Side-chain swaps in a minibinder against YaeQ

The target is the YaeQ protein.

Target sequence: MAPNATIFKALLHIADVDRHYYDDHTVTLARHPSETDERMMVRLLAFAFHAHETLLFGRGLSAEAEPALWQKDLTGLIELWIEVGLPDEKALRQACGRAQQVCVYSYGGRAADQWWKENVAALERLKNLTVMNLSPEGSRALAGLAQRNMELHCTIQDGQLLIGDGTNAVQIEMVRWKEAVREK

Starting binder sequence: MSKETIKYIRMLEVILKMIKYHAEQKAKTGSKEDKKMYKKYIDRLQEKFAKEARELEEAIKKDLQ

Modelled complex:
């Protein structure tokens, strides 16, 4: 854990109708001083969409060799590598060579649009890459839920997330900019 | 009790909790738009509850054999 990280705790009640996944998770998030509430909460949203008993947060911004989240099998094979933000093409190419599936949760409005425009041709070639984008309204509303101790109800249906803390509710729609190539 | 039966019990617990939560939020809001939103989530979760309850019944039958 990096020095001066702020510790956030969240109890997540997850009902994911799309994945047939229903469970509670208690997670601890270390928010590095250079990390915004917005980025931290997008990490939490990504956790909800991919929730699994073996899904873990990486060590944050101070461990650049680690993703925002990842899931490994018992042999150490990386099944899922999740990036949050606007990673460069080289980093994504390396992640796609290391993990079975790679997913990006991009946000930031015009910066994200420009990042996608500049990289789409190269990134489309990566068969195991999925790219999602949150609207600036969505990621900012999500940031507004951040508290040191959170209890959040996360319901996922038709690719949309309804997340609420009992007082405020935010419905988040993500746009899929790229889908991984399906294999059977 | 088998791990399979415990799994379905856990799933049904969460589904019921989420139905209850959304029903409470629906009752609290004055917004017609929000009421419609909560109803959609409640309806879909109720469908899933019925499906998983049948799976639990089957798991219990296997345990009792």

All structures and binding effects described here are predicted by a model, and none has been measured in an experiment.

The starting binder is the first baseline, and the swap M37Q ranks far worse than it. In the binder's second helix, M37 rests against target L162 and Q171. With glutamine there, the model cannot place the binder with confidence. Glutamine has a similar length but ends in a polar amide, which probably makes it a poor partner for the leucine.

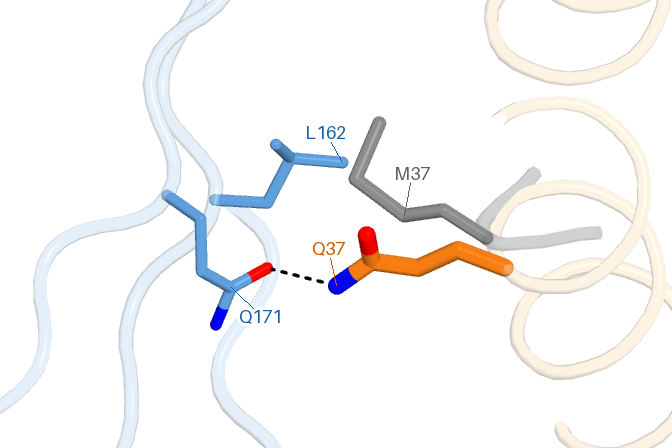
M37Q is shown with the old side chain in gray, the new one in orange, and target L162 and Q171 in blue. Throughout, dashed lines are the polar contacts of just the one model drawn; only those that persist from model to model count as bonds in the text.

K40E, also in the second helix, is predicted to be very harmful. The lysine only grazes target Q157, yet the mutant has no reliable docked position. So slight a contact does not explain the result, though the reversal of charge may matter near a site that includes acidic residues.

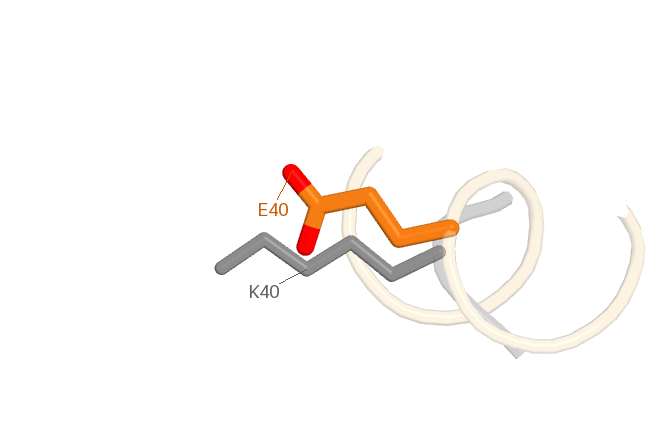
The K40E mutant is laid onto the baseline's pose, with no target residue near enough to draw.

By the model, the R10V mutant is much less likely to bind. R10, in the binder's first helix, forms a salt bridge with target D23, and with valine no clear binding arrangement emerges. The swap removes a positive charge and introduces a branched side chain that helices tend to disfavor, and either could contribute.

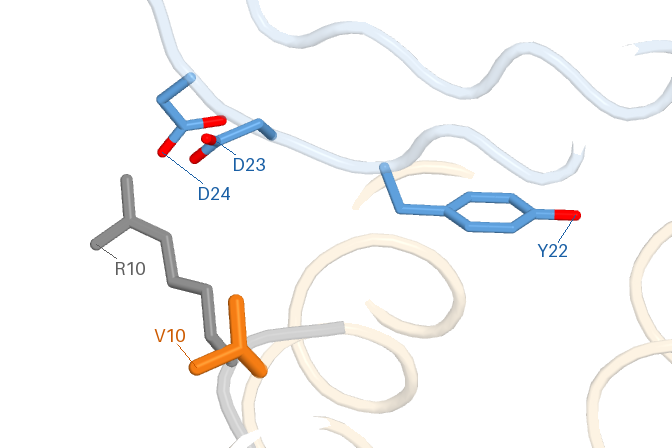
R10V is shown with target Y22, D23 and D24.

H22Y ranks far below the baseline. The histidine, in the first helix, hydrogen-bonds to target T155. Tyrosine also makes that bond and presses against target T155 and L162, but contacts disappear elsewhere: binder K17 loses its hydrogen bond to target H13, binder Y38 leaves target L162, and binder R44 leaves target V17. The larger ring may fit only at the expense of the wider interface.

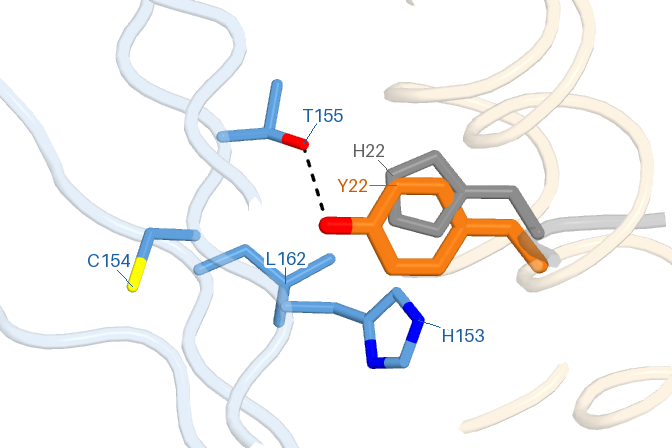
H22Y is shown among target H153, C154, T155 and L162.

The swap E52R makes binding much less likely in the model. In the second helix, E52 forms a hydrogen bond with target H20, whereas the arginine mutant cannot be docked with any certainty. A carboxylate can accept a hydrogen bond from histidine, and a longer, positively charged donor is plausibly a poor substitute.

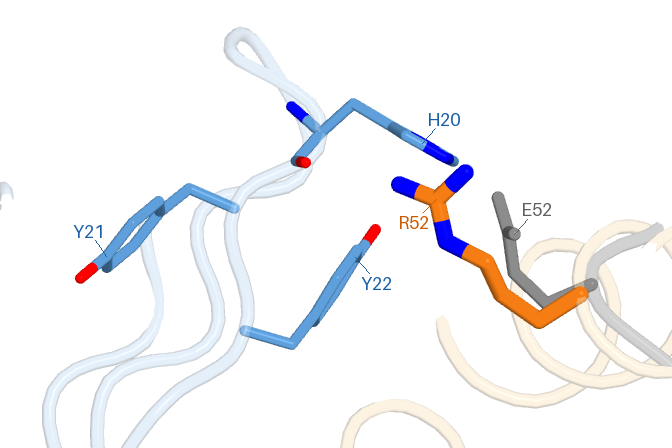
The E52R mutant is laid onto the baseline's pose beside target H20, Y21 and Y22.

M37R is predicted to be strongly harmful. Methionine's contacts with target L162 and Q171 give way to a complex whose geometry is uncertain. As with glutamine, the likely difficulty is a polar group, now a charged one, where the target offers a hydrophobic leucine.

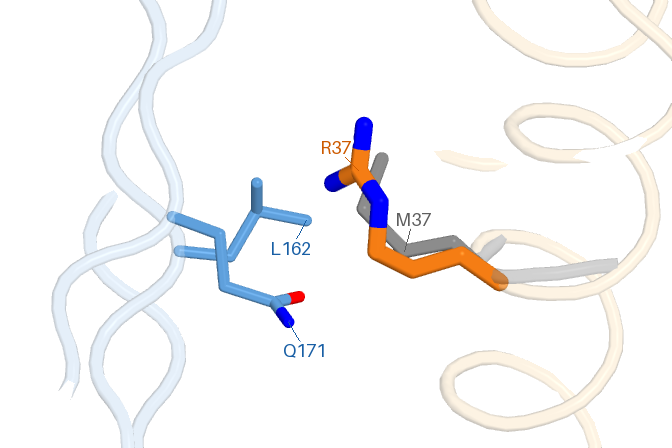
The M37R mutant is overlaid on the baseline's pose with target L162 and Q171.

The R44H mutant ranks much worse. From the second helix, R44 lies along target V17 and Q157, and with histidine the model finds no dependable placement. Histidine is shorter and mostly neutral, so the loss of reach, charge or both may be responsible. The starting binder remains the baseline.

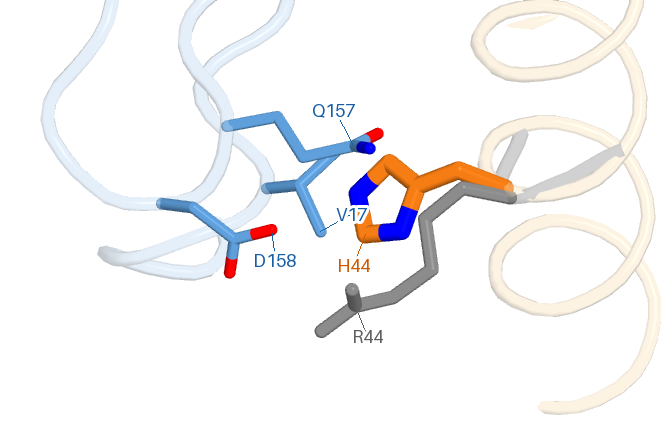
The R44H mutant is laid onto the baseline's pose near target V17, Q157 and D158.

R10K is predicted to be helpful, and this mutant becomes the baseline. Arginine's salt bridge with target D23 disappears, and lysine makes no lasting contact with the target, so the contacts do not explain the gain. They do suggest that losing the bridge is not enough to account for R10V. A flexible, positive side chain that suits a helix may be what matters here.

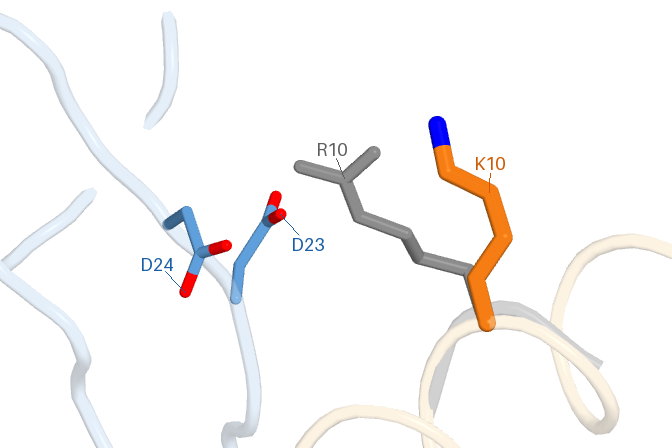
R10K is shown with target D23 and D24.

Added to the R10K baseline, Y21L makes the binder far less likely to bind, by the model. Binder Y21, in the first helix, lies against target H153 and G166 and hydrogen-bonds to the backbone of G166. The leucine mutant has no well-defined position on the target. Leucine offers neither a flat ring nor a hydroxyl, which suggests that hydrophobicity alone is insufficient here.

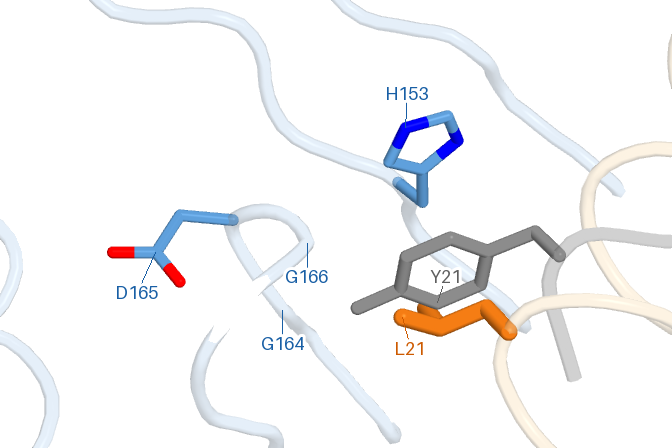
Y21L is shown with target H153, G164, D165 and G166.

R44H, now in the presence of K10, again ranks far worse. In this baseline R44 forms a salt bridge with target D158 as well as touching target V17 and Q157. Histidine once more leaves the docking unresolved, consistent with a need for a long, positive side chain.

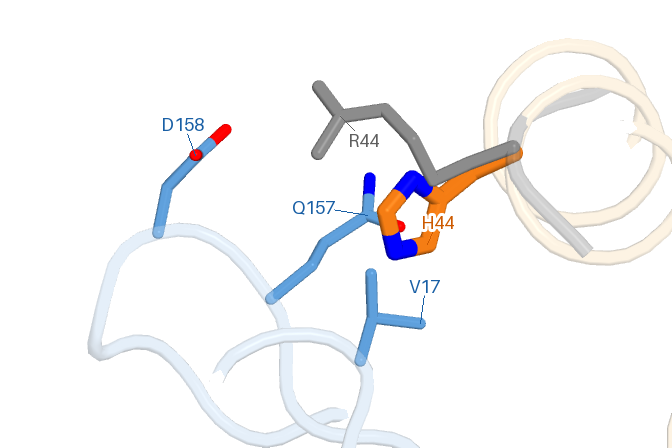
The R44H mutant is overlaid on the R10K baseline's pose with target V17, Q157 and D158.

The model predicts Y38F to be harmful. Y38, in the second helix, leans on target L162. Phenylalanine keeps that contact and adds target A169, while binder V14 loses touch with target D23. The missing hydroxyl has no evident hydrogen bond to the target, so the cause is unclear, although a small shift in how the binder sits is possible.

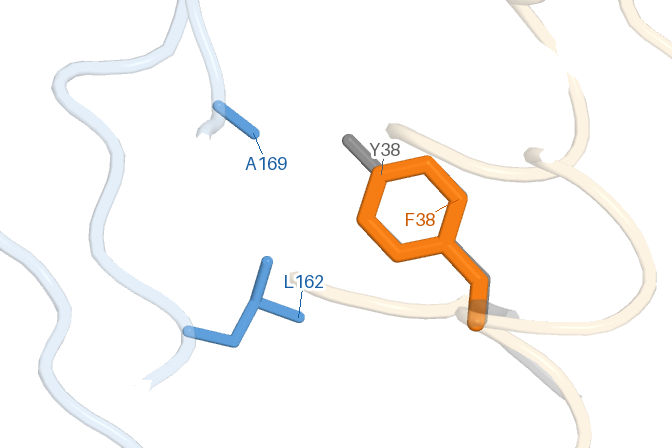
Y38F is shown beside target L162 and A169.

With I15P, the binder ranks far worse. I15 sits against target Y22, and the proline mutant yields no trustworthy complex. Proline lacks the backbone amide hydrogen that a helix uses for hydrogen bonding, so it probably distorts the first helix within its binding face.

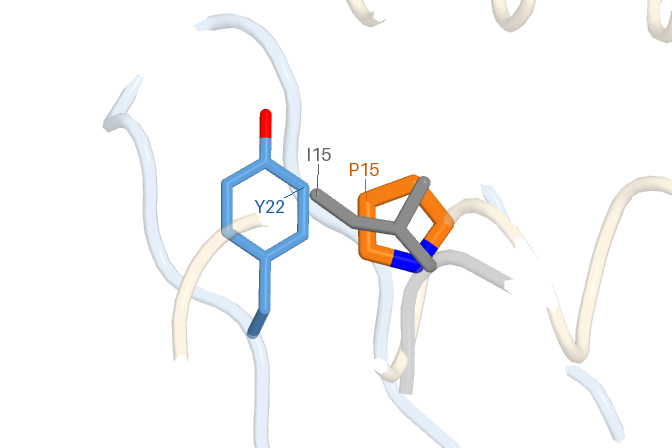
I15P is shown next to target Y22.

The M37H mutant is much less likely to bind, according to the model. Histidine hydrogen-bonds to target Q171 but gives up methionine's contact with target L162. Elsewhere, binder M18 gains target T155, while binder Y21 and Q25 lose their contacts with target G166, including the hydrogen bond from Y21 to its backbone. Glutamine, arginine and histidine all fare badly at position 37, which points to a preference for a nonpolar side chain.

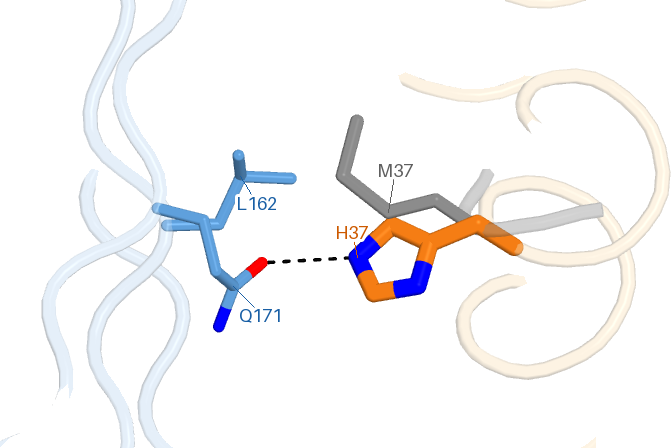
M37H is shown with target L162 and Q171.

Y41T ranks worse than the baseline. From the second helix, Y41 spreads across target T155, Q157 and L162 and hydrogen-bonds to target Q171. Threonine retains only T155 and L162. Binder R44 gains a hydrogen bond to target Q157, but binder H22 loses its bond to target T155 and its contact with L162, and binder V14 separates from target D23. Threonine seems too small to span this stretch of the target's strands.

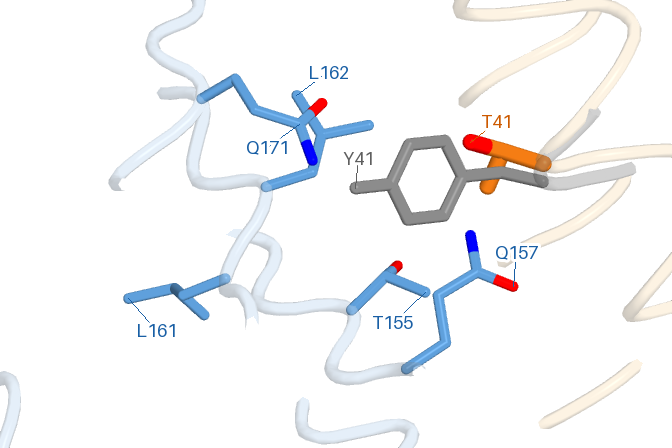
Y41T is shown among target T155, Q157, L161, L162 and Q171.

I15E is predicted to be harmful. Glutamate preserves isoleucine's contact with target Y22 and adds a hydrogen bond to it. However, binder V14 loses target D23, and binder K17 no longer touches or hydrogen-bonds to target H13. A negative charge near the target's acidic D23 and D24 may unsettle this part of the first helix, outweighing the new bond.

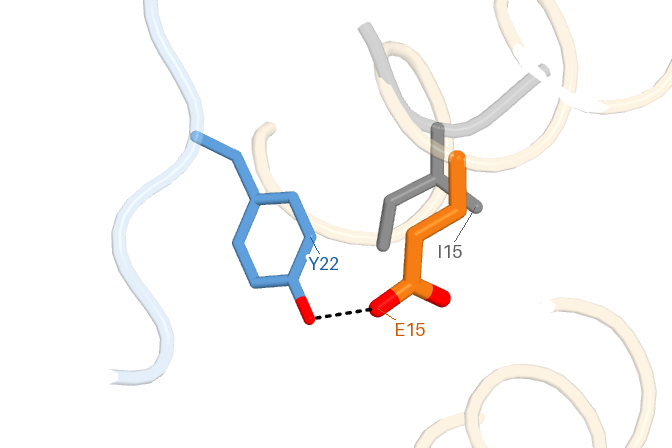
I15E is shown beside target Y22.

By the model, I15Y leaves the binder far less likely to bind. Where isoleucine fits against target Y22, tyrosine gives no convincing arrangement of the two proteins, perhaps because its ring is too bulky. Together with proline and glutamate, it suggests that position 15 suits a nonpolar residue of moderate size that keeps the helix intact.

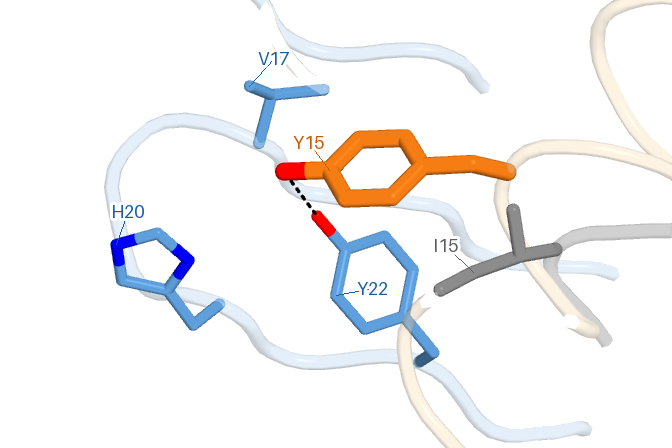
I15Y is shown with target V17, H20 and Y22.

K48A ranks better and joins R10K in the baseline. The lysine, in the second helix, contacts target V17, whereas alanine only brushes target Y22. New contacts form between binder M18 and target I14, binder L45 and target T155, and binder K51 and target H20. Meanwhile, binder M18 leaves target C154, binder M37 leaves target Q171, and binder R44 leaves target V17. The benefit is probably indirect, with a small, helix-favoring residue letting its neighbors settle differently.

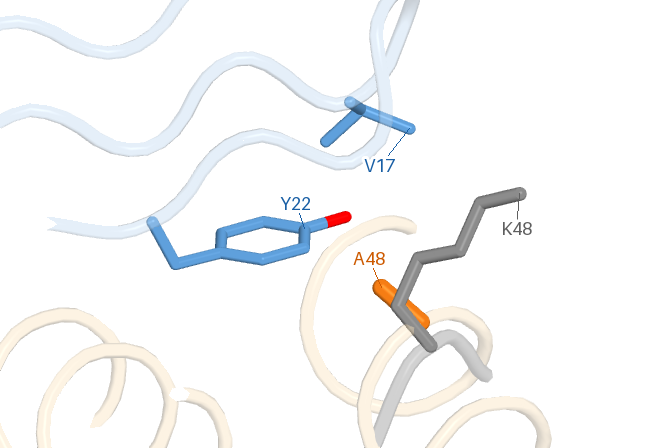
K48A is shown with target V17 and Y22.

The best design of the series is R10K/K48A, which ranks far better than the starting binder and has a confidently predicted interface.

Final binder sequence: MSKETIKYIKMLEVILKMIKYHAEQKAKTGSKEDKKMYKKYIDRLQEAFAKEARELEEAIKKDLQ

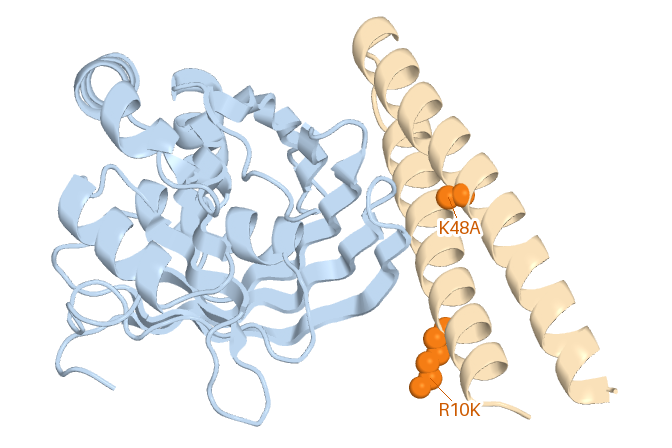
The whole final complex is shown with the target in pale blue, the binder in pale orange, and the side chains changed by R10K/K48A as orange spheres.

Against this target, the predictions favor two helices that lay nonpolar and aromatic side chains over its strands. On the binder's first helix, M11, V14 and I15 gather around target Y22, and M18 covers target H13, I14, A15 and H153. Binder Y21, Q25 and K28 hydrogen-bond to the backbone of target G166, and binder H22 to target T155. On the second helix, M37, Y38 and Y41 surround target L162. Salt bridges link binder K17 to target D24 and binder R44 to target D158. Several of these positions are never swapped, so their roles rest on modelled contacts alone.

Among the binder positions tested, the model prefers a medium-sized nonpolar side chain at 15, methionine at 37, histidine at 22, and tyrosine at 21, 38 and 41. It favors long, positive side chains at 10 and 44, lysine and arginine respectively, and a small alanine at 48. It disfavors polar residues at 37, charge reversals at 40 and 52, valine at 10, a larger ring at 22, and proline, glutamate or tyrosine at 15. Trimming the tyrosines or shortening R44 is also predicted to be harmful, and a new hydrogen bond is no sign of a better design when contacts are lost elsewhere.